# Nanobody mutations against an antitoxin epsilon/PezA domain-containing protein

Target, from Selenomonadaceae (possibly one domain of the protein): MRTKGGDTMTLEYNVTIHLEVLREGFAELLSDIRRFKDFVGVAAMDQRHPLAIFEKQVIGLYHGILGSGYNTMADVQELKGQLIFARAYIREMETEYAGELQRTGA

Starting nanobody, numbered sequentially along the chain: EVQLQASGGGLVQPGGSLRLSCAASGINFMMTTMSWYRQAPGKQREVVATIDVEGDTNYQDSVEGRFTISRDMAKNTVYLQMNSLKPEDTAVYFCNAERVGFKPKDYWGQGTQVTVSS

Co-folded model of the target and the binder:
Amino acid sequence: MRTKGGDTMTLEYNVTIHLEVLREGFAELLSDIRRFKDFVGVAAMDQRHPLAIFEKQVIGLYHGILGSGYNTMADVQELKGQLIFARAYIREMETEYAGELQRTGA
Amino acid sequence: EVQLQASGGGLVQPGGSLRLSCAASGINFMMTTMSWYRQAPGKQREVVATIDVEGDTNYQDSVEGRFTISRDMAKNTVYLQMNSLKPEDTAVYFCNAERVGFKPKDYWGQGTQVTVSS
């Protein structure tokens, strides 16, 4: 006869570990975004800038993890996808910014 | 490659309902504004409903209260629930994705026909 309590506790523990790894990944990403905003010279109050919008979206995900807004393996899989996308997006923006400097620099 | 696939159109009586779907691949809704446009014969394509990166929605006056745009982040799909349909809503409906960035980019799906006739 299978014990239910053991399986349930193991699943909750695995979700918690995954969320901690994701929390660290998003925290590192936020640091990267802030460094890039500084490099570009985005004013702290310019909430319409693409990098400010991006930071706000990532902050929302990060705070959701801290606030227990995510608590299932389905949530974990979604957050993993978002982190992968967000890491690719910042690289894409770095490339676009470099291209913007070429177009406007003289 | 970005692909947008709109579906769910059809023939419906006035007062009826339809739900359109737009399945997206190659983009993510985190940094993308999604919109539904429509084009009736002999008319310019016009925006019907928009959902921005924060999830805030906007509607054309003629559809507000009858149409609802929504998105499912996990399925990467945007919906347009159309209620209380009128003959004036007859058009080809298109989904549009506008990626936020230093160089904004637009992507368009193929349309789906909606016909409202008595």

All structures and binding effects here are computational predictions, with no experimental measurements behind them.

## p.Asn28Asp/p.Val53Leu

Carrying p.Asn28Asp/p.Val53Leu, the binder is predicted to bind far less readily than its parent, the starting design. In the parent, Asn28 in CDR1 rests against target Phe85, while Val53 in CDR2 touches target Gln57 and hydrogen-bonds to it through the backbone. The variant has no reliable pose, so its contacts cannot explain the loss. Neither mutation is kept.

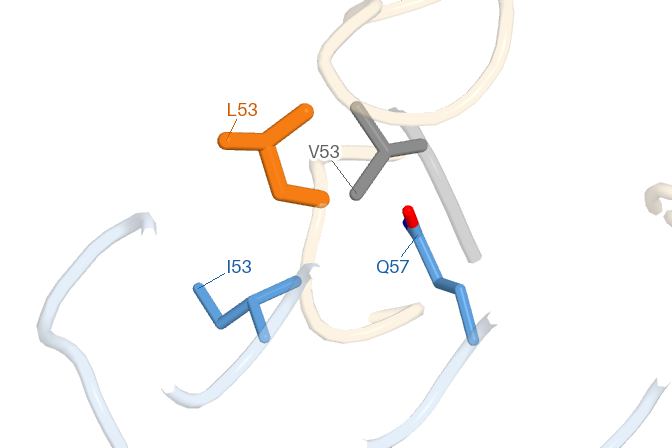
Binder p.Val53Leu near target Ile53 and Gln57, with the old side chain gray, the new one orange and target residues blue. Each close-up shows one of several predicted models, with close polar atoms joined by dashes; the text goes by what most predictions agree on, which may be fewer bonds.

## p.Asn28Val/p.Met31Val

Where p.Asn28Val/p.Met31Val is made, predicted affinity falls sharply. The parent's Met31, also in CDR1, lies against target Ile53, Phe54 and Tyr89. Short, branched valines might fit this surface poorly, but there is no trustworthy pose to check and neither mutation can be singled out. The parent stays.

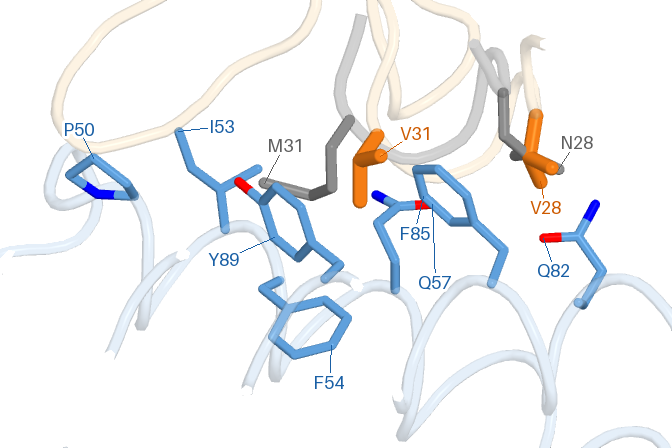
Binder p.Asn28Val/p.Met31Val near target Ile53, Phe54, Phe85 and Tyr89.

## p.Asn28Phe/p.Arg99Val

The p.Asn28Phe/p.Arg99Val variant shows better predicted binding. Where Asn28 meets only target Phe85, Phe28 also reaches Phe54, Ala86 and Tyr89, a hydrophobic patch well suited to a ring. Binder Met30 gives up Phe54 and Ala86 and picks up Leu61.

In CDR3, Val99 merely grazes target Tyr89, whereas Arg99 forms salt bridges with Glu92 and Glu96. The new aromatic packing plausibly outweighs that loss, although the mutations are not tested separately. This variant becomes the parent.

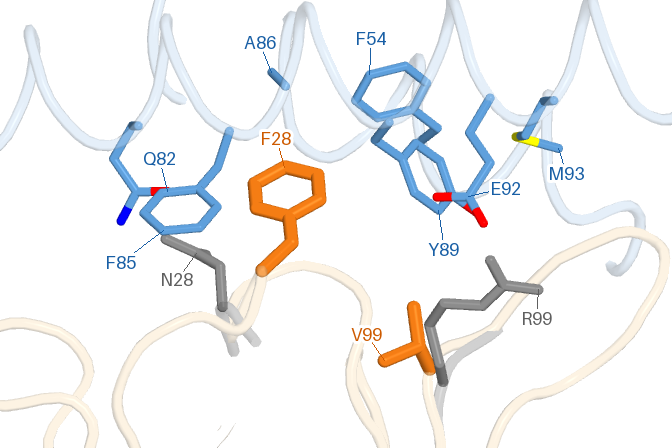
Binder p.Asn28Phe/p.Arg99Val with target Phe54, Phe85, Ala86, Tyr89 and Glu92.

## p.Phe28Pro

With p.Phe28Pro, the binder is expected to bind less readily. Proline still touches target Phe85 and Tyr89 but loses Phe54 and Ala86. Its small ring probably covers too little of the patch, and it also constrains the backbone. Phe28 stays.

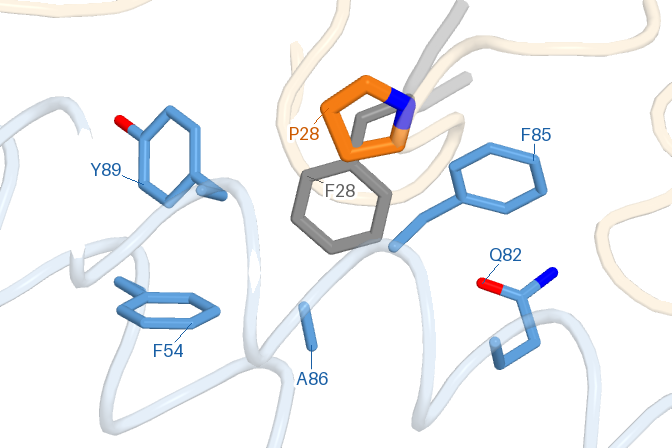
Binder p.Phe28Pro beside target Phe54, Phe85, Ala86 and Tyr89.

## p.Met31Val/p.Val100Asp

Where p.Met31Val/p.Val100Asp is made, computed affinity is roughly preserved. Val31 retains target Phe54 and Tyr89 but loses Ile53. In CDR3, Asp100 keeps both the contact with target Pro50 and the backbone hydrogen bond to Tyr89, which needs no particular side chain.

Binder framework residues Met73 and Ala74 also gain contact with target Glu78, and Met73 makes a backbone hydrogen bond to Gln82. Gains and losses may be cancelling, and the parent is retained.

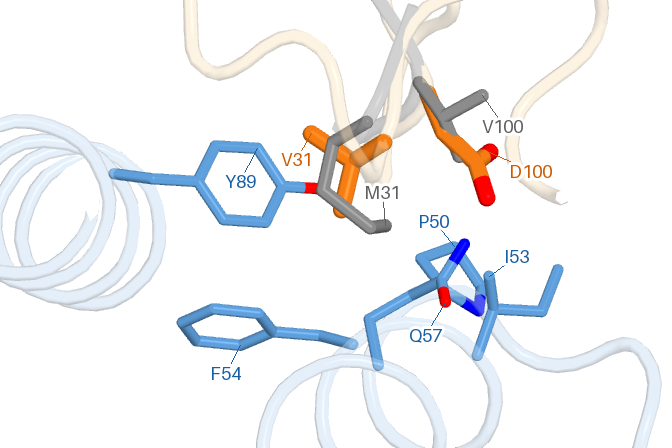
Binder p.Met31Val/p.Val100Asp with target Pro50, Ile53, Phe54 and Tyr89.

## p.Val100Gly/p.Gly101Val

The p.Val100Gly/p.Gly101Val variant shows much poorer predicted binding. Gly100 holds no stable contact, losing target Pro50 and the bond to Tyr89. Val101 only brushes Tyr89, where Gly101 also skims Pro50 and Met93.

The whole pose moves: CDR1 makes new backbone hydrogen bonds to target Gln82 and Gln57, but binder Met30 loses its own bond to Gln57, and binder Glu54 loses its salt bridge with target Lys56. Moving the flexible glycine along by one position may reshape CDR3. Both mutations are dropped.

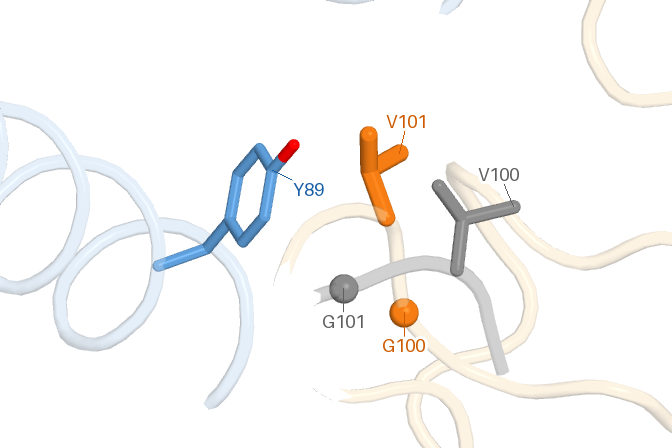
Binder p.Val100Gly/p.Gly101Val near target Tyr89, with the old binder laid onto the new pose.

## p.Gly101Ala

Carrying p.Gly101Ala, the binder is predicted to bind much as before. Like glycine, alanine makes only glancing contact, here with target Pro50, Tyr89 and Glu96. Binder Lys103 gains a backbone hydrogen bond to Glu96, while Lys105 loses its salt bridge with Glu92. A methyl group seems to fit without adding much, so Gly101 stays.

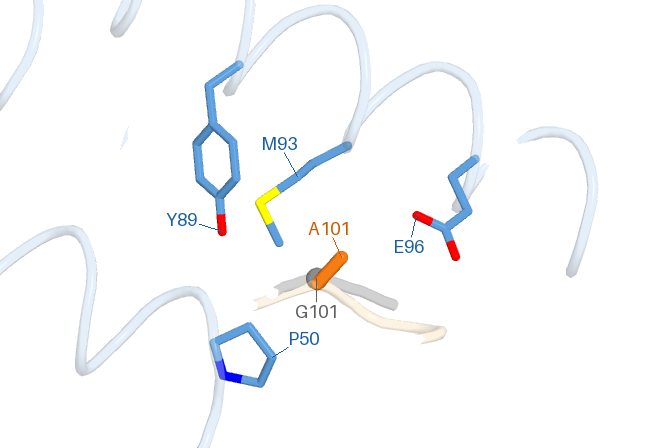
Binder p.Gly101Ala near target Pro50, Tyr89, Met93 and Glu96.

## p.Met31Phe

Where p.Met31Phe is made, modelled affinity drops steeply. Phe31 keeps target Phe54 but trades Ile53 and Tyr89 for Gln57, Val58, Phe85 and Ala86. Binder Phe28 in turn loses Phe54, Ala86 and Tyr89 and ends up against Gly81 and Gln82. The rings appear to compete for one patch, so extra hydrophobic bulk displaces a useful neighbor. Met31 is kept.

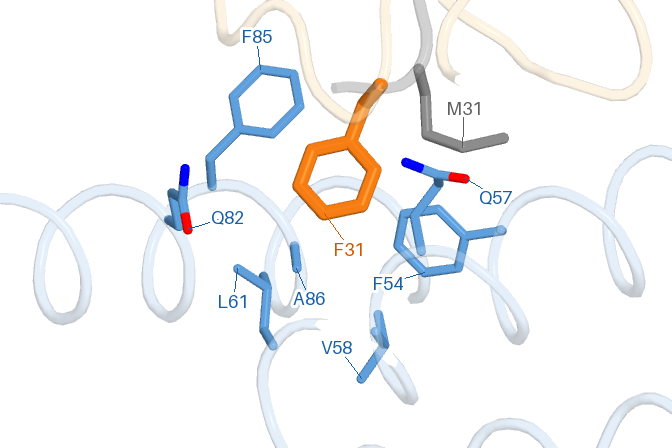
Binder p.Met31Phe among target Phe54, Gln57, Val58, Phe85 and Ala86.

## p.Phe28Trp/p.Lys103Ile

The p.Phe28Trp/p.Lys103Ile variant shows better predicted binding. Trp28 keeps target Phe54, Phe85, Ala86 and Tyr89 and adds a hydrogen bond to Gln82, something an indole NH can offer and phenylalanine cannot.

In CDR3, the parent's Lys103 forms a salt bridge with target Glu100 but sits near the like-charged target Arg103. Ile103 removes both attraction and repulsion, and lightly touches target Glu96 and Glu100. Binder Phe102 also gains contact with target Leu51, and Met31 with Gln57. Either mutation could be responsible, and both pass into the new parent.

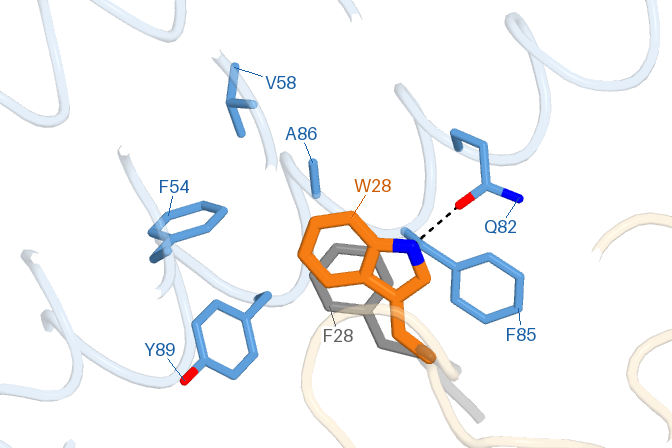
Binder p.Phe28Trp with target Phe54, Gln82, Phe85, Ala86 and Tyr89.

## p.Val100Gly/p.Lys105Arg

With p.Val100Gly/p.Lys105Arg, the binder is expected to bind less readily. Gly100 keeps the backbone bond to target Tyr89 but loses Pro50. Farther along CDR3, Arg105 pairs only with target Glu96, whereas Lys105 also reaches Glu92. A looser loop could be the cost, particularly as p.Gly101Ala loses the same salt bridge with little effect, but the two mutations cannot be separated. The parent stands.

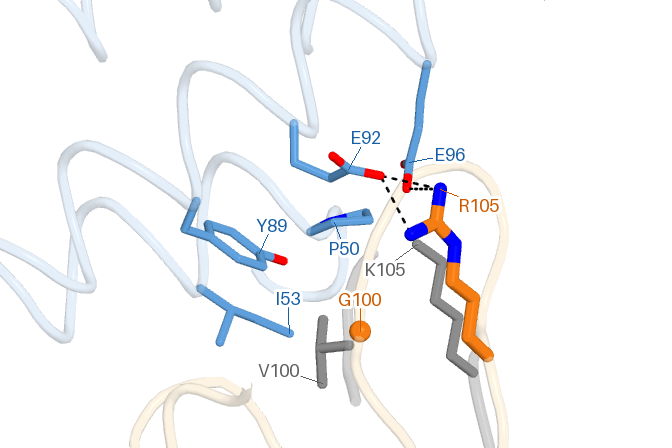
Binder p.Val100Gly/p.Lys105Arg with target Pro50, Tyr89, Glu92 and Glu96.

## p.Met30Gln/p.Met31Pro

Where p.Met30Gln/p.Met31Pro is made, predicted affinity plunges. The parent's Met30 lies against target Gln57 and Leu61 and bonds to Gln57 through its backbone, while Met31 covers Ile53, Phe54, Gln57 and Tyr89. Glutamine is more polar and proline could distort CDR1, but without a dependable pose these remain guesses. Both methionines stay.

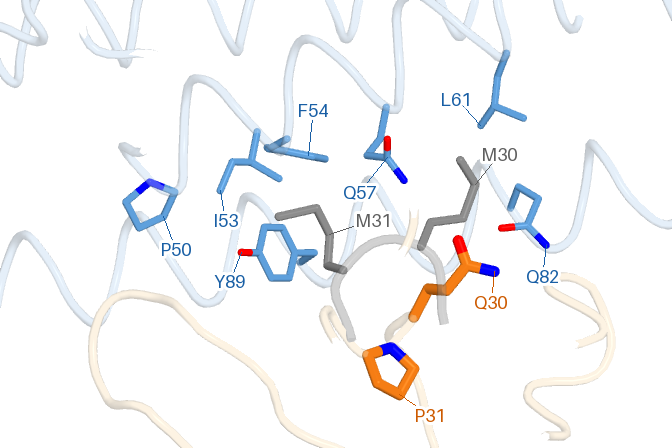
Binder p.Met30Gln/p.Met31Pro laid onto the earlier design's pose, near target Ile53, Phe54, Gln57, Leu61 and Tyr89.

## p.Val99Arg

The p.Val99Arg variant shows better predicted binding. Valine scarcely reaches target Tyr89, whereas the restored arginine forms salt bridges with Glu92 and Glu96. Binder Ile103 also settles against Glu96 and gains a backbone hydrogen bond to it, while Met31 loses Gln57.

A long, positive side chain appears to suit this acidic stretch of helix. It also suggests that the earlier p.Asn28Phe/p.Arg99Val gain comes from Phe28, despite the valine. This variant becomes the parent.

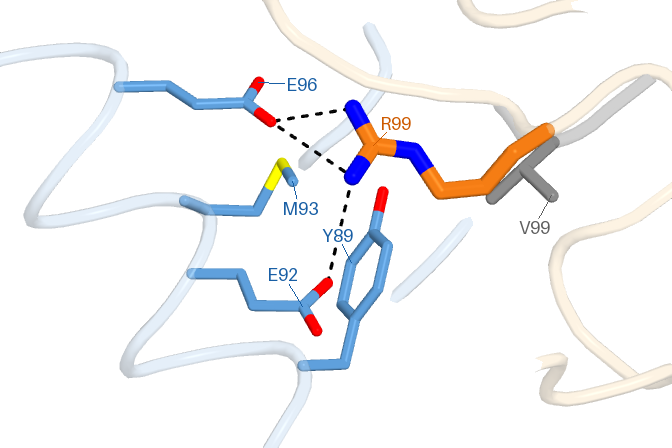
Binder p.Val99Arg with target Tyr89, Glu92, Met93 and Glu96.

## p.Val100Ser

Carrying p.Val100Ser, the binder is predicted to bind about as before. Serine loses target Pro50 but preserves the backbone bond to Tyr89, and binder Phe102 gains contact with Glu96. Together with the aspartate result, this suggests that backbone placement matters more here than a hydrophobic side chain. Val100 remains.

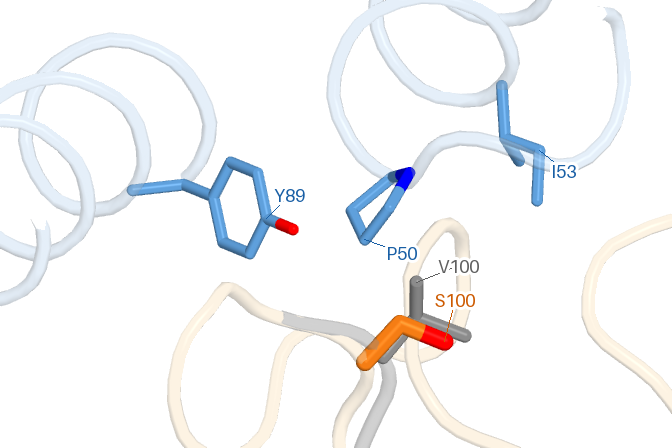
Binder p.Val100Ser near target Pro50, Ile53 and Tyr89.

## p.Phe102Tyr

Where p.Phe102Tyr is made, computed affinity is essentially preserved. The parent's Phe102 in CDR3 nestles among target Phe36, Val40, His49, Leu51, Met93 and Tyr97, with a backbone bond to Glu96. Tyrosine loses Phe36, Val40 and Leu51, but adds a hydrogen bond to His49 and contact with Glu96. The polar gain seems to offset the lost hydrophobic packing, and Phe102 is kept.

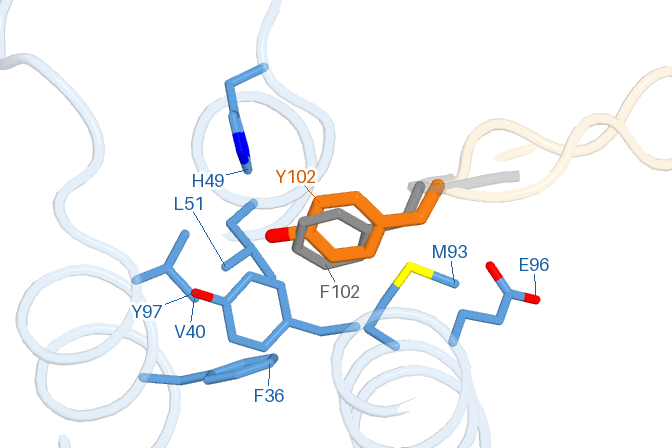
Binder p.Phe102Tyr among target Phe36, Val40, His49, Leu51, Met93, Glu96 and Tyr97.

## p.Phe102Tyr/p.Ile103Asn

The p.Phe102Tyr/p.Ile103Asn variant shows poorer predicted binding. Tyr102 sits much as it does alone, now also touching target Glu100. Asn103 loses isoleucine's close contact and backbone bond with target Glu96, and only skims Glu96, Glu100 and Arg103. Since tyrosine alone is neutral, asparagine is the likely cause, perhaps because it holds the loop less snugly against the helix. The parent is unchanged.

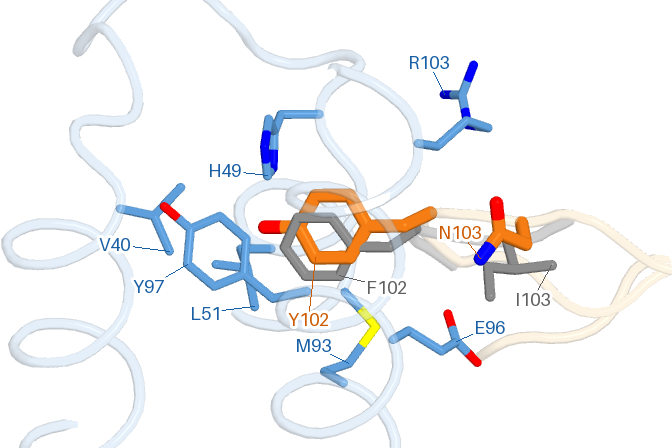
Binder p.Phe102Tyr/p.Ile103Asn with target His49, Met93, Glu96, Tyr97 and Arg103.

## p.Met31Arg/p.Ile103Leu

With p.Met31Arg/p.Ile103Leu, the binder is expected to bind far less readily. Arginine puts a charge where Met31 meets the hydrophobic target residues Ile53, Phe54 and Tyr89, while leucine alters the side chain lying against Glu96. Burying a charge is the more obvious suspect, but no reliable pose or single mutation confirms it. Neither is kept.

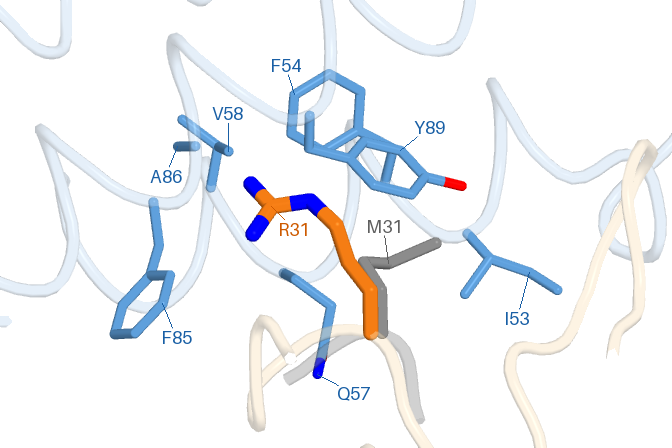
Binder p.Met31Arg laid onto the earlier design's pose, near target Ile53, Phe54, Phe85 and Tyr89.

## The final design

The best design overall is the p.Val99Arg variant, which differs from the start by p.Asn28Trp/p.Lys103Ile. It has a confidently modelled interface and far better predicted binding than the starting nanobody.

Final sequence: EVQLQASGGGLVQPGGSLRLSCAASGIWFMMTTMSWYRQAPGKQREVVATIDVEGDTNYQDSVEGRFTISRDMAKNTVYLQMNSLKPEDTAVYFCNAERVGFIPKDYWGQGTQVTVSS

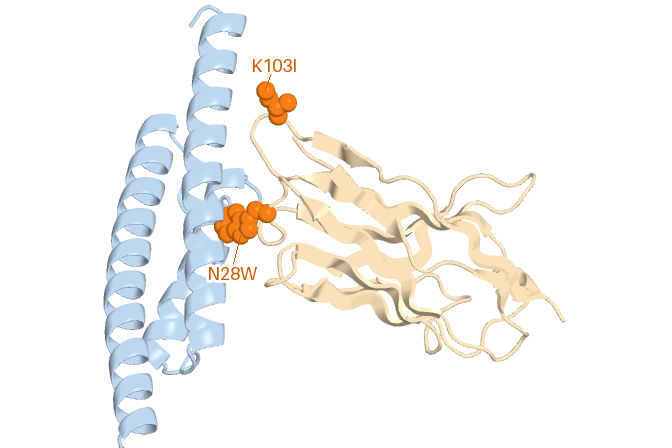
The whole final complex, with the target pale blue, the binder pale orange and side chains that differ from the start as orange spheres.

## What this target wants from a binder

In CDR1, the predictions favor a large aromatic at binder position 28, covering target Phe54, Phe85, Ala86 and Tyr89, with tryptophan also bonding to Gln82. Beside it, flexible methionines suit positions 30 and 31, although valine at 31 is tolerated in one pairing. In CDR2, the final design retains Val53's backbone bond to target Gln57 and Glu54's salt bridge with target Lys56.

In CDR3, they favor arginine at 99 for target Glu92 and Glu96, phenylalanine or tyrosine at 102 for the pocket around His49, Met93 and Tyr97, and isoleucine at 103 against Glu96. Binder position 100 accepts valine, serine or, in one pairing, aspartate, each keeping the backbone bond to Tyr89. Position 101 accepts glycine or alanine.

The clearest things to avoid are proline at 28, a competing phenylalanine at 31 and asparagine at 103. Proline or arginine at 31 and glycine at 100 also look unfavorable in the predictions, though each appears only alongside another mutation.